# Antibody variants against a halobacterial cupin protein

The starting design is an antibody Fv that sits across strands, loops and a short helix of a cupin domain-containing protein from Halobacteria.

Target: MAEDFAVVDLEDIDQESFPESGLLHRKLTHALGCTELRVNSITLEPGQATAPHAHERQEEVYVALDGGHVQIGESIHDVAPGGVVRIGPDPTRSIRNESTDTLQTWLLFGAPPVGTIEDFGEYTMPDG

Starting design: VH: EVQLVESGGGLVQPGGSLRLSCAASGFTFSDALMNWVRQAPGKGLEWVGQIRSKAEDYTTHYAESVKGRFTISRDDSKNSLYLQMNSLKTEDTAVYYCARLVEENDEIYLYWGQGTTVTVSS VL: DIVMTQTPLSLSVTPGQPASISCKSSQSVLMGYFYSGMNWVLQKPGQSPQRLIYEIIKRESGVPDRFSGSGSGTDFTLKISRVEAEDVGVYYCMQIKFGLTFGQGTKLEIK

Folding the sequences together gives this model.
């Protein structure tokens, strides 16, 4: 009678800093036991942004818990707190914190759960 | 725990064929991304190719130096990885390793076998 | 295909002295928001290769803290703060983003 669910609070998941970008993040896929989704949170400090990128197959949904901005292709979109963004694989995307003094946290969901070690090369950047 | 054991190496003439095996234990083989890596005598490590899991349709990728001559396959029911080597050349002489890459607890691990020696010589 | 270029290819070090090895990739090895395909591997004489560092800076279990990785973009460095006799072998940088490709190797010897 194994339970097929998990409940986590973000504060209970270790926050890490990525060495290249300094991006603060939490890896949620394993903590939730997901098999069909990739789930992460990113917390952007003022002025930070994710590297612009695209996918081969992964559809993504972003939730701007505190609001923020997302660049999709050449246009920038203002997203209200609790706002939701769906992005297909092809458009180049980058979330960004354009504030001067506020942390902004996003939840990021991707399906299929590509960008794992088993599907490397699926995550692409504009200039390599 | 995790063990990878290569076998099937030996002496073969140029133009010949040889099939290598890698027996795996201590993990769920059907979920694993498996690789072949080789090392010629006195040379560095060279990637040969990889085969993905069933979830990725067992797709394969090869280094240019072996494309068209080598075929990677797997039998998940036997926990086994295979390398079929055809049209062998003297420059294929090497120790061949199987290697497993796996994501566990949101970290990436790499495991190696101990290698099997292939000698291609007249 | 990603080319990994190591320098130097050979290093002779007095025990207790530092060593530094550079690696440059032909393109980004970033695999996701927080995943880097950059690794360092050591092959000791007569042994199978063993990974030392993954994700640029993370040490494998059992790897002494005198080994440290750094870098960003396409430029990466492995440092050994104080070389010991057991550190002899060949060091490879390795990327895992597109297959597994290796630098040429740096042979570390004790003076």
């Amino acid at each position: 009678m194994a339970e097929d669910f998990a409940v986590v609070d973000l504060e209970d998941i270790d926050q890490e800093s990525f060495p290249e970008s300094g991006l603060l993040h939490r890896k949620l896929t394993h903590a939730l036991g997901c098999t069909e989704l990739r789930v992460n949170s990113i917390t952007l400090e003022p002025g930070q942004a994710t590297a612009p990128h695209a996918h081969e197959r992964q559809e993504e949904v972003y939730v701007a818990l505190d609001g923020g901005h997302v660049q999709i292709g050449e246009s920038i979109h203002d997203v209200a707190p609790g706002g939701v963004v769906r992005i297909g694989p092809d458009p180049t995307r980058s979330i960004r914190n354009e504030s001067t003094d506020t942390l902004q946290t996003w939840l990021l969901f991707g399906a299929p759960p590509v960008g794992t070690i088993e599907d490397f090369g699926e995550y692409t950047m504009p200039d390599g | 725990e995790v063990q990878l054991v290569e076998s099937g190496g030996g002496l073969v003439q140029p133009g010949g064929s040889l099939r290598l095996s890698c027996a795996a234990s201590g993990f769920t083989f059907s979920d694993a991304l498996m690789n072949w890596v080789r090392q010629a005598p006195g040379k560095g490590l060279e990637w040969v190719g990889q085969i993905r899991s069933k979830a990725e349709d067992y797709t394969t990728h090869y280094a240019e130096s072996v494309k068209g001559r080598f075929t990677i396959s797997r039998d998940d029911s036997k926990n086994s990885l295979y390398l079929q080597m055809n049209s062998l050349k003297t420059e294929d002489t090497a120790v061949y390793y199987c290697a497993r890459l796996v994501e566990e607890n949101d970290e990436i691990y790499l495991y190696w076998g101990q290698g099997t020696t292939v000698t291609v010589s007249s | 295909d990603i080319v990994m270029t190591q320098t130097p290819l050979s290093l002779s070090v007095t025990p207790g002295q530092p060593a530094s090895i550079s690696c440059k990739s032909s393109q980004s090895v970033l695999m996701g928001y927080f995943y880097s395909g950059m690794n360092w591997v050591l092959q000791k004489p007569g042994q199978s290769p063993q990974r030392l560092i993954y994700e640029i800076i993370k040490r494998e279990s059992g790897v002494p803290d005198r080994f440290s990785g750094s870098g960003s973009g396409t430029d990466f460095t492995l440092k050994i703060s104080r070389v010991e006799a057991e550190d002899v072998g060949v060091y490879y940088c390795m990327q895992i983003k597109f297959g597994l490709t290796f630098g040429q190797g740096t042979k570390l010897e004790i003076k």

H: and L: mark the heavy and light chains, each numbered sequentially, and unprefixed residues belong to the target. All structures are predicted, and each outcome reflects a computed assessment of the interface, not a measurement.

The heavy chain makes mostly polar contacts: H:E103 pairs with R38, H:E56 pairs with R57, and H:R52 hydrogen-bonds to the E118 backbone. The light chain sets L:Y33 and L:F34 against a patch around I42, while L:I56 and L:I57 cover P19. Each round alters the template, the best design so far.

1. What does H:E103M + L:I56N do to the starting design? Predicted binding is greatly reduced. Methionine cannot keep the salt bridge from H:E103 to R38, and asparagine puts a polar group where L:I56 meets the P19 ring. Either could be responsible, and the variant has no reliable modelled position from which to read new contacts.

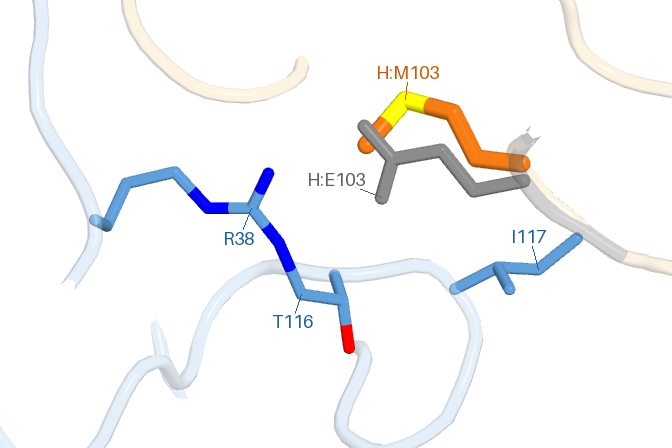
H:E103M overlaid on the template's pose near R38, T116 and I117, with the old side chain gray, the new one orange and target residues blue. Throughout, dashed lines are the polar contacts of just the one model drawn; the description keeps to bonds found in a majority of the models.

2. How does H:E56Y + L:G32D fare? It ranks higher and becomes the template. H:E56 pairs with R57 but also lies near the negative D119, whereas tyrosine rests against E118 and D119. Relief of repulsion may outweigh the lost salt bridge. L:D32 also meets Y123 more fully than glycine does, and H:D106 gains contact with H30, so neither change can take sole credit.

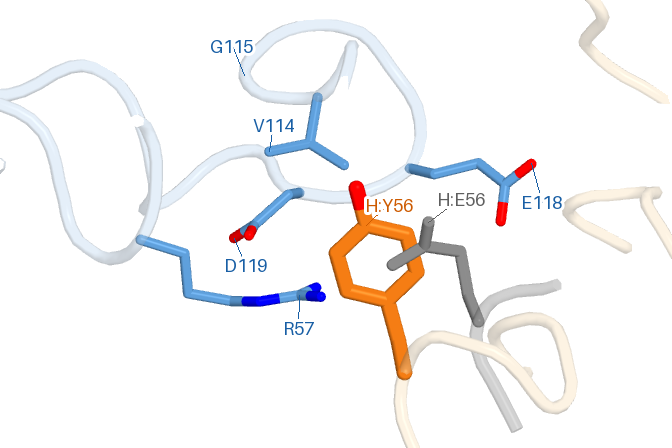
H:E56Y with R57, E118 and D119.

3. What follows from L:K58H + L:K97D? The result is a large predicted loss. In the template, L:K58 forms a salt bridge with E16, despite the nearby K27, and L:K97 grazes F120. Losing the bridge or reversing the second lysine's charge could matter, but the variant's placement is uncertain.

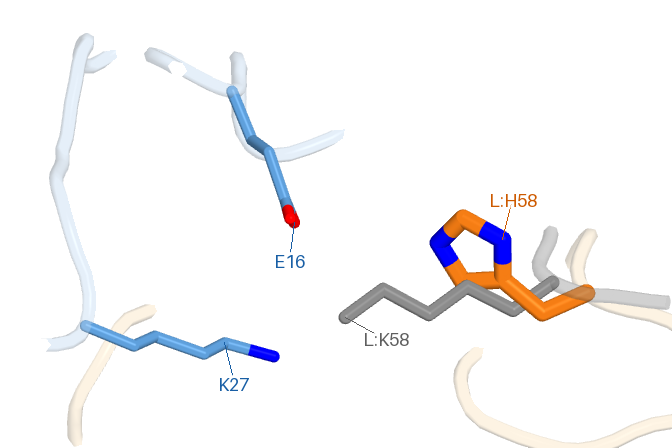
L:K58H with E16 and K27.

4. Where does L:K97L rank? It ranks lower than the template. Both side chains only brush F120, yet the antibody shifts. H:R52 and H:S53 lose their hydrogen bonds to E118, and H:L33 leaves I117. New salt bridges, from H:R52 to the target's E56 and from H:R100 to E118, apparently fail to compensate. The lysine may support the pose indirectly.

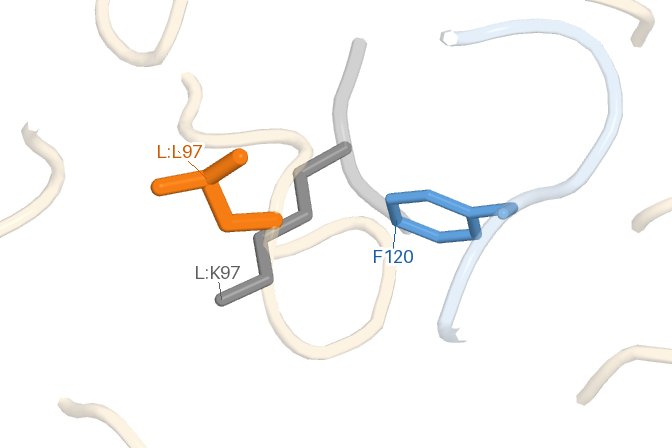
L:K97L beside F120.

5. What is the effect of H:S53N + H:L101M? Predicted binding is reduced. H:S53 donates a hydrogen bond to E118, which the longer asparagine may struggle to reproduce, while H:L101 has only marginal contact with I117. With no dependable pose and both changes made together, the cause stays open.

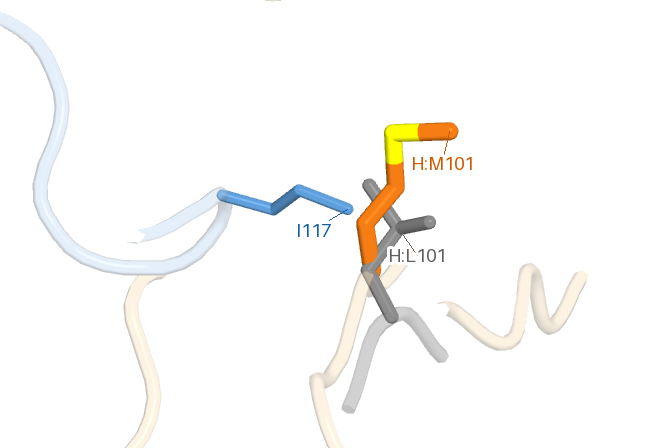
H:L101M beside I117.

6. How does H:S53L + L:I96E compare? It is expected to be a weaker binder. Leucine has no hydroxyl to offer E118, and glutamate brings a charge to the edge of the nonpolar I117. Both are plausible costs, although the model cannot settle where this variant sits.

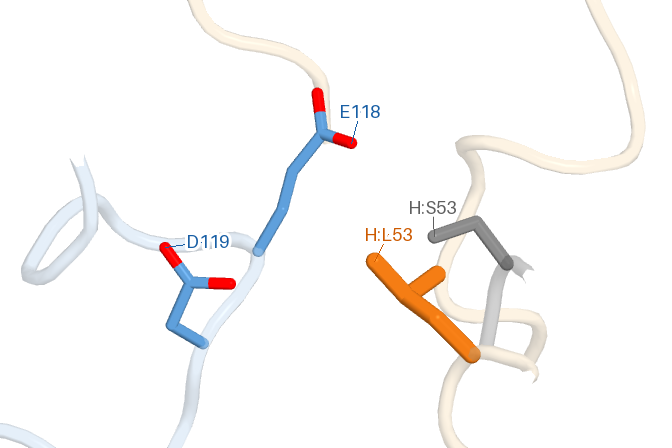
H:S53L with E118 and D119.

7. What happens with L:M31P? It ranks far lower. The template's methionine lies against I117. Proline lacks that reach and restricts the backbone, so it may both remove a hydrophobic contact and distort CDR-L1. No trustworthy pose is available to separate these effects.

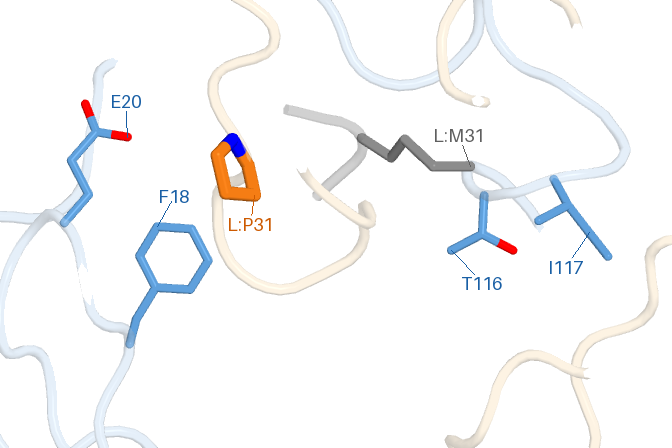
L:M31P overlaid on the template's pose, with F18, E20, T116 and I117.

8. What about H:L33H + L:I96H? Predicted binding falls sharply. H:L33 rests on I117 and E118, and L:I96 just reaches I117. The more polar histidine rings probably suit this aliphatic spot poorly, though the variant's own contacts cannot be assigned.

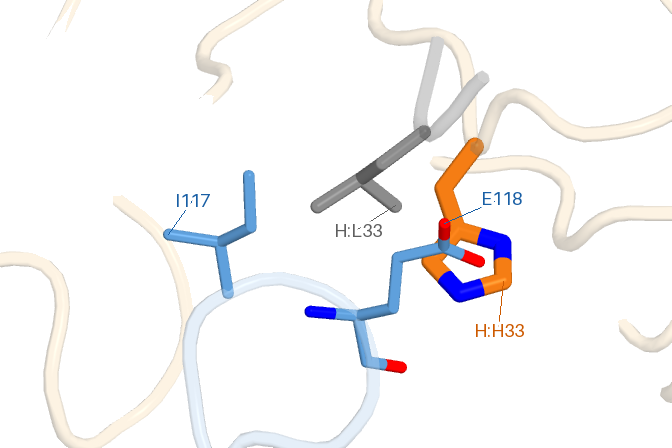
H:L33H overlaid on the template's pose, with I117 and E118.

9. Which way does L:F34H + L:K58F move the ranking? The variant ranks lower. L:F34 contacts F18, H25 and I42, but histidine keeps only F18. L:F58 meets P19 and gives up the salt bridge to E16. Elsewhere, H:L33 gains F120, while H:D106 loses H30 and L:Y33 no longer lies against H53. Thinner packing and the missing charge pair may both contribute.

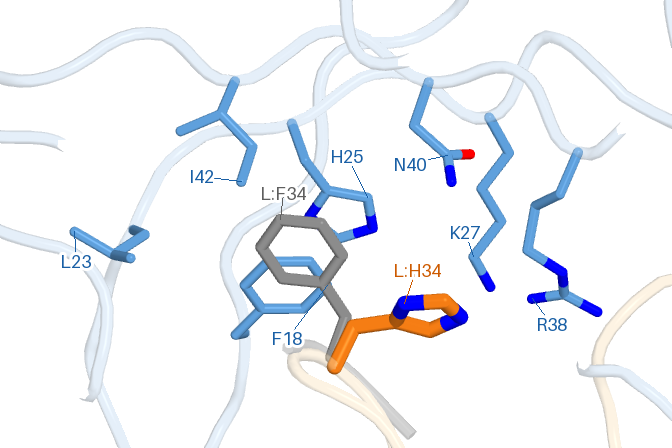
L:F34H among F18, H25, N40 and I42.

10. What does L:F34Q do alone? It brings a predicted loss. A flexible, polar amide replaces the ring that covers F18, H25 and I42. The resulting pose is unreliable, but this isolated change suggests that the patch prefers a hydrophobic ring, consistent with round 9.

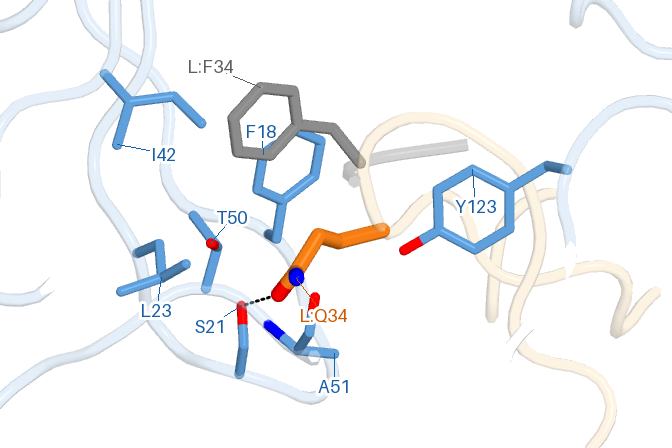
L:F34Q with F18, L23, I42 and Y123.

11. How does H:V102S + H:D106Y turn out? Predicted binding is essentially unchanged, and the template stays. Serine, like valine, only skims I117. Tyrosine keeps K27 and exchanges the aspartate's H30 contacts for R38 and a hydrogen bond to T29. H:Y56 gains a hydrogen bond to T116, but the salt bridges from H:E103 to R38 and from L:E55 to K27 disappear. Gains and losses seem to cancel.

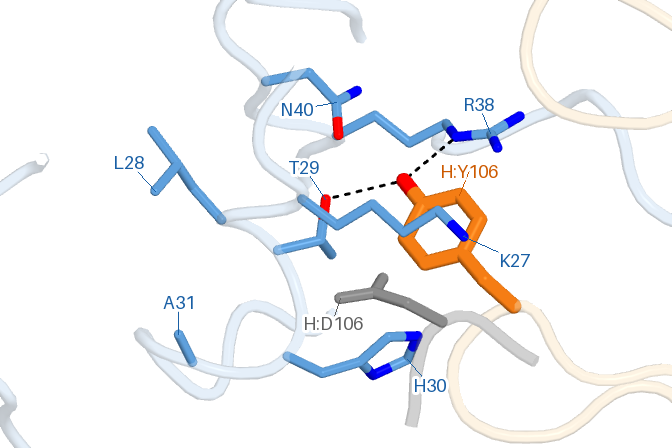
H:D106Y with K27, T29, H30 and R38.

12. What comes of L:D32G + L:Y33P? Predicted binding is improved, and both changes enter the template. L:Y33 contacts I42, T50, H53 and L108 and hydrogen-bonds to H53 and Y62. Proline gives all this up and rests on Y123, which the restored glycine hardly reaches, while L:Y35 gains contact with K27. These contacts alone do not explain the gain. The glycine and proline may favor a better-fitting loop shape.

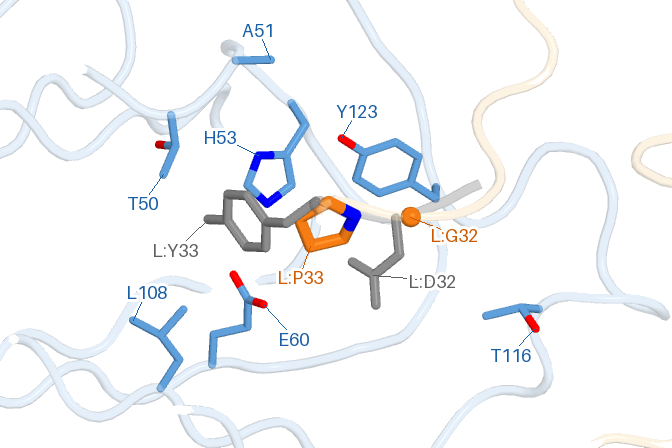
L:D32G + L:Y33P with T50, H53, L108 and Y123.

13. Where does H:S53K + L:I56M land? It ranks lower. Lysine still touches E118 but, despite its complementary charge, loses the hydrogen bonds made by the serine's side chain and backbone. Methionine keeps the contact with P19, and L:F34 loses the target's L23. The missing hydrogen bonds are a likely cost, though that change is not isolated.

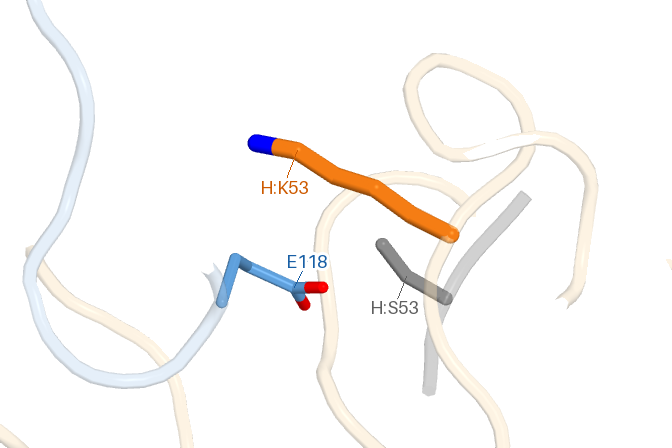
H:S53K beside E118.

14. What does L:L30V do? It gives a predicted gain and becomes the template. Leucine touches F18, E20 and M125, whereas valine keeps only E20, and L:F34 again loses L23. The contacts offer no clear explanation, but a shorter, beta-branched side chain may let the loop sit more comfortably.

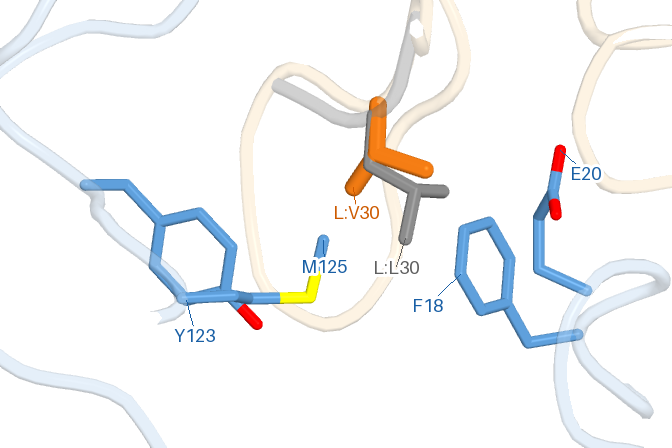
L:L30V with F18, E20, Y123 and M125.

15. How does L:M31P + L:F98R fare? It is expected to be a much weaker binder, and the template stays. L:M31 now lies against T116 and I117, and L:F98 against F120. The variant cannot be placed with confidence. Round 7 suggests that proline could be enough to cause the loss, so the cost of trading the aromatic ring for arginine is unknown.

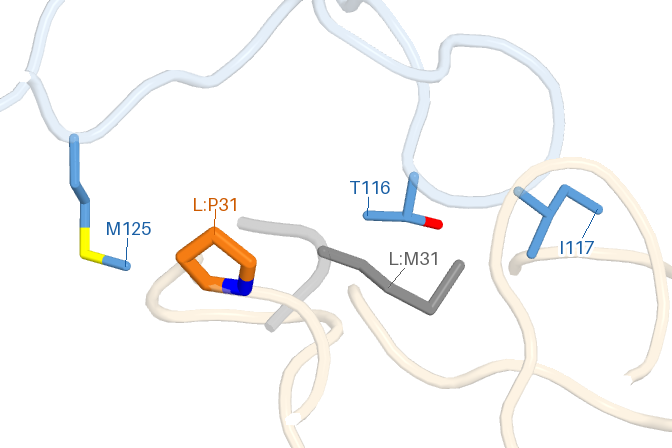
L:M31P overlaid on the template's pose, with T116, I117 and M125.

The best design of the series is the template from round 14, which ranks far higher than the start. It carries H:E56Y + L:L30V + L:Y33P, since round 12 reverses L:G32D.

Final design: VH: EVQLVESGGGLVQPGGSLRLSCAASGFTFSDALMNWVRQAPGKGLEWVGQIRSKAYDYTTHYAESVKGRFTISRDDSKNSLYLQMNSLKTEDTAVYYCARLVEENDEIYLYWGQGTTVTVSS VL: DIVMTQTPLSLSVTPGQPASISCKSSQSVVMGPFYSGMNWVLQKPGQSPQRLIYEIIKRESGVPDRFSGSGSGTDFTLKISRVEAEDVGVYYCMQIKFGLTFGQGTKLEIK

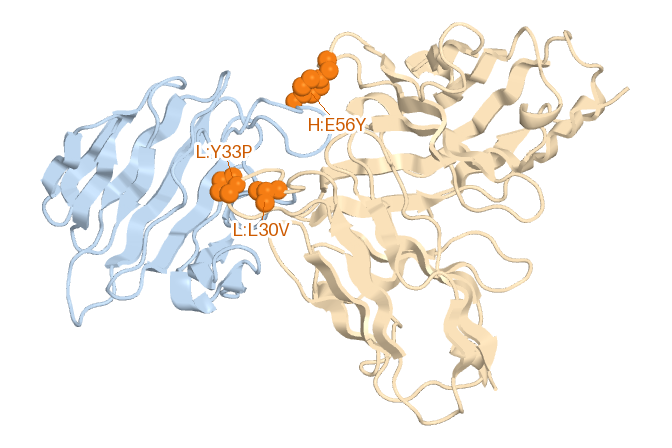
The final complex, with the target pale blue, the binder pale orange and side chains that differ from the start as orange spheres.

The predictions favor a binder that gives the target's T116 to F120 loop both nonpolar cover and well-placed hydrogen bonds. In the confidently modelled final interface, H:L33, H:I108 and L:M31 surround I117, while L:K97 and L:F98 meet F120. H:R52 and the small H:S53 hydrogen-bond to E118, and the neutral H:Y56 does so to D119.

On the strands, the favored arrangement is a hydrophobic ring at L:F34 over F18, H25 and I42, with complementary charges nearby: H:E103 for R38, L:E55 for K27 and L:K58 for E16. In CDR-L1, compact residues rank well at L:V30 and, as a pair, at L:G32 and L:P33.

The clearest things to avoid are L:M31P, a polar replacement for L:F34, and L:K97L. Larger residues at H:S53, polar replacements for H:L33 or L:I96, and loss of the charge at H:E103 or L:K58 also accompany predicted losses, although that evidence comes only from combined changes.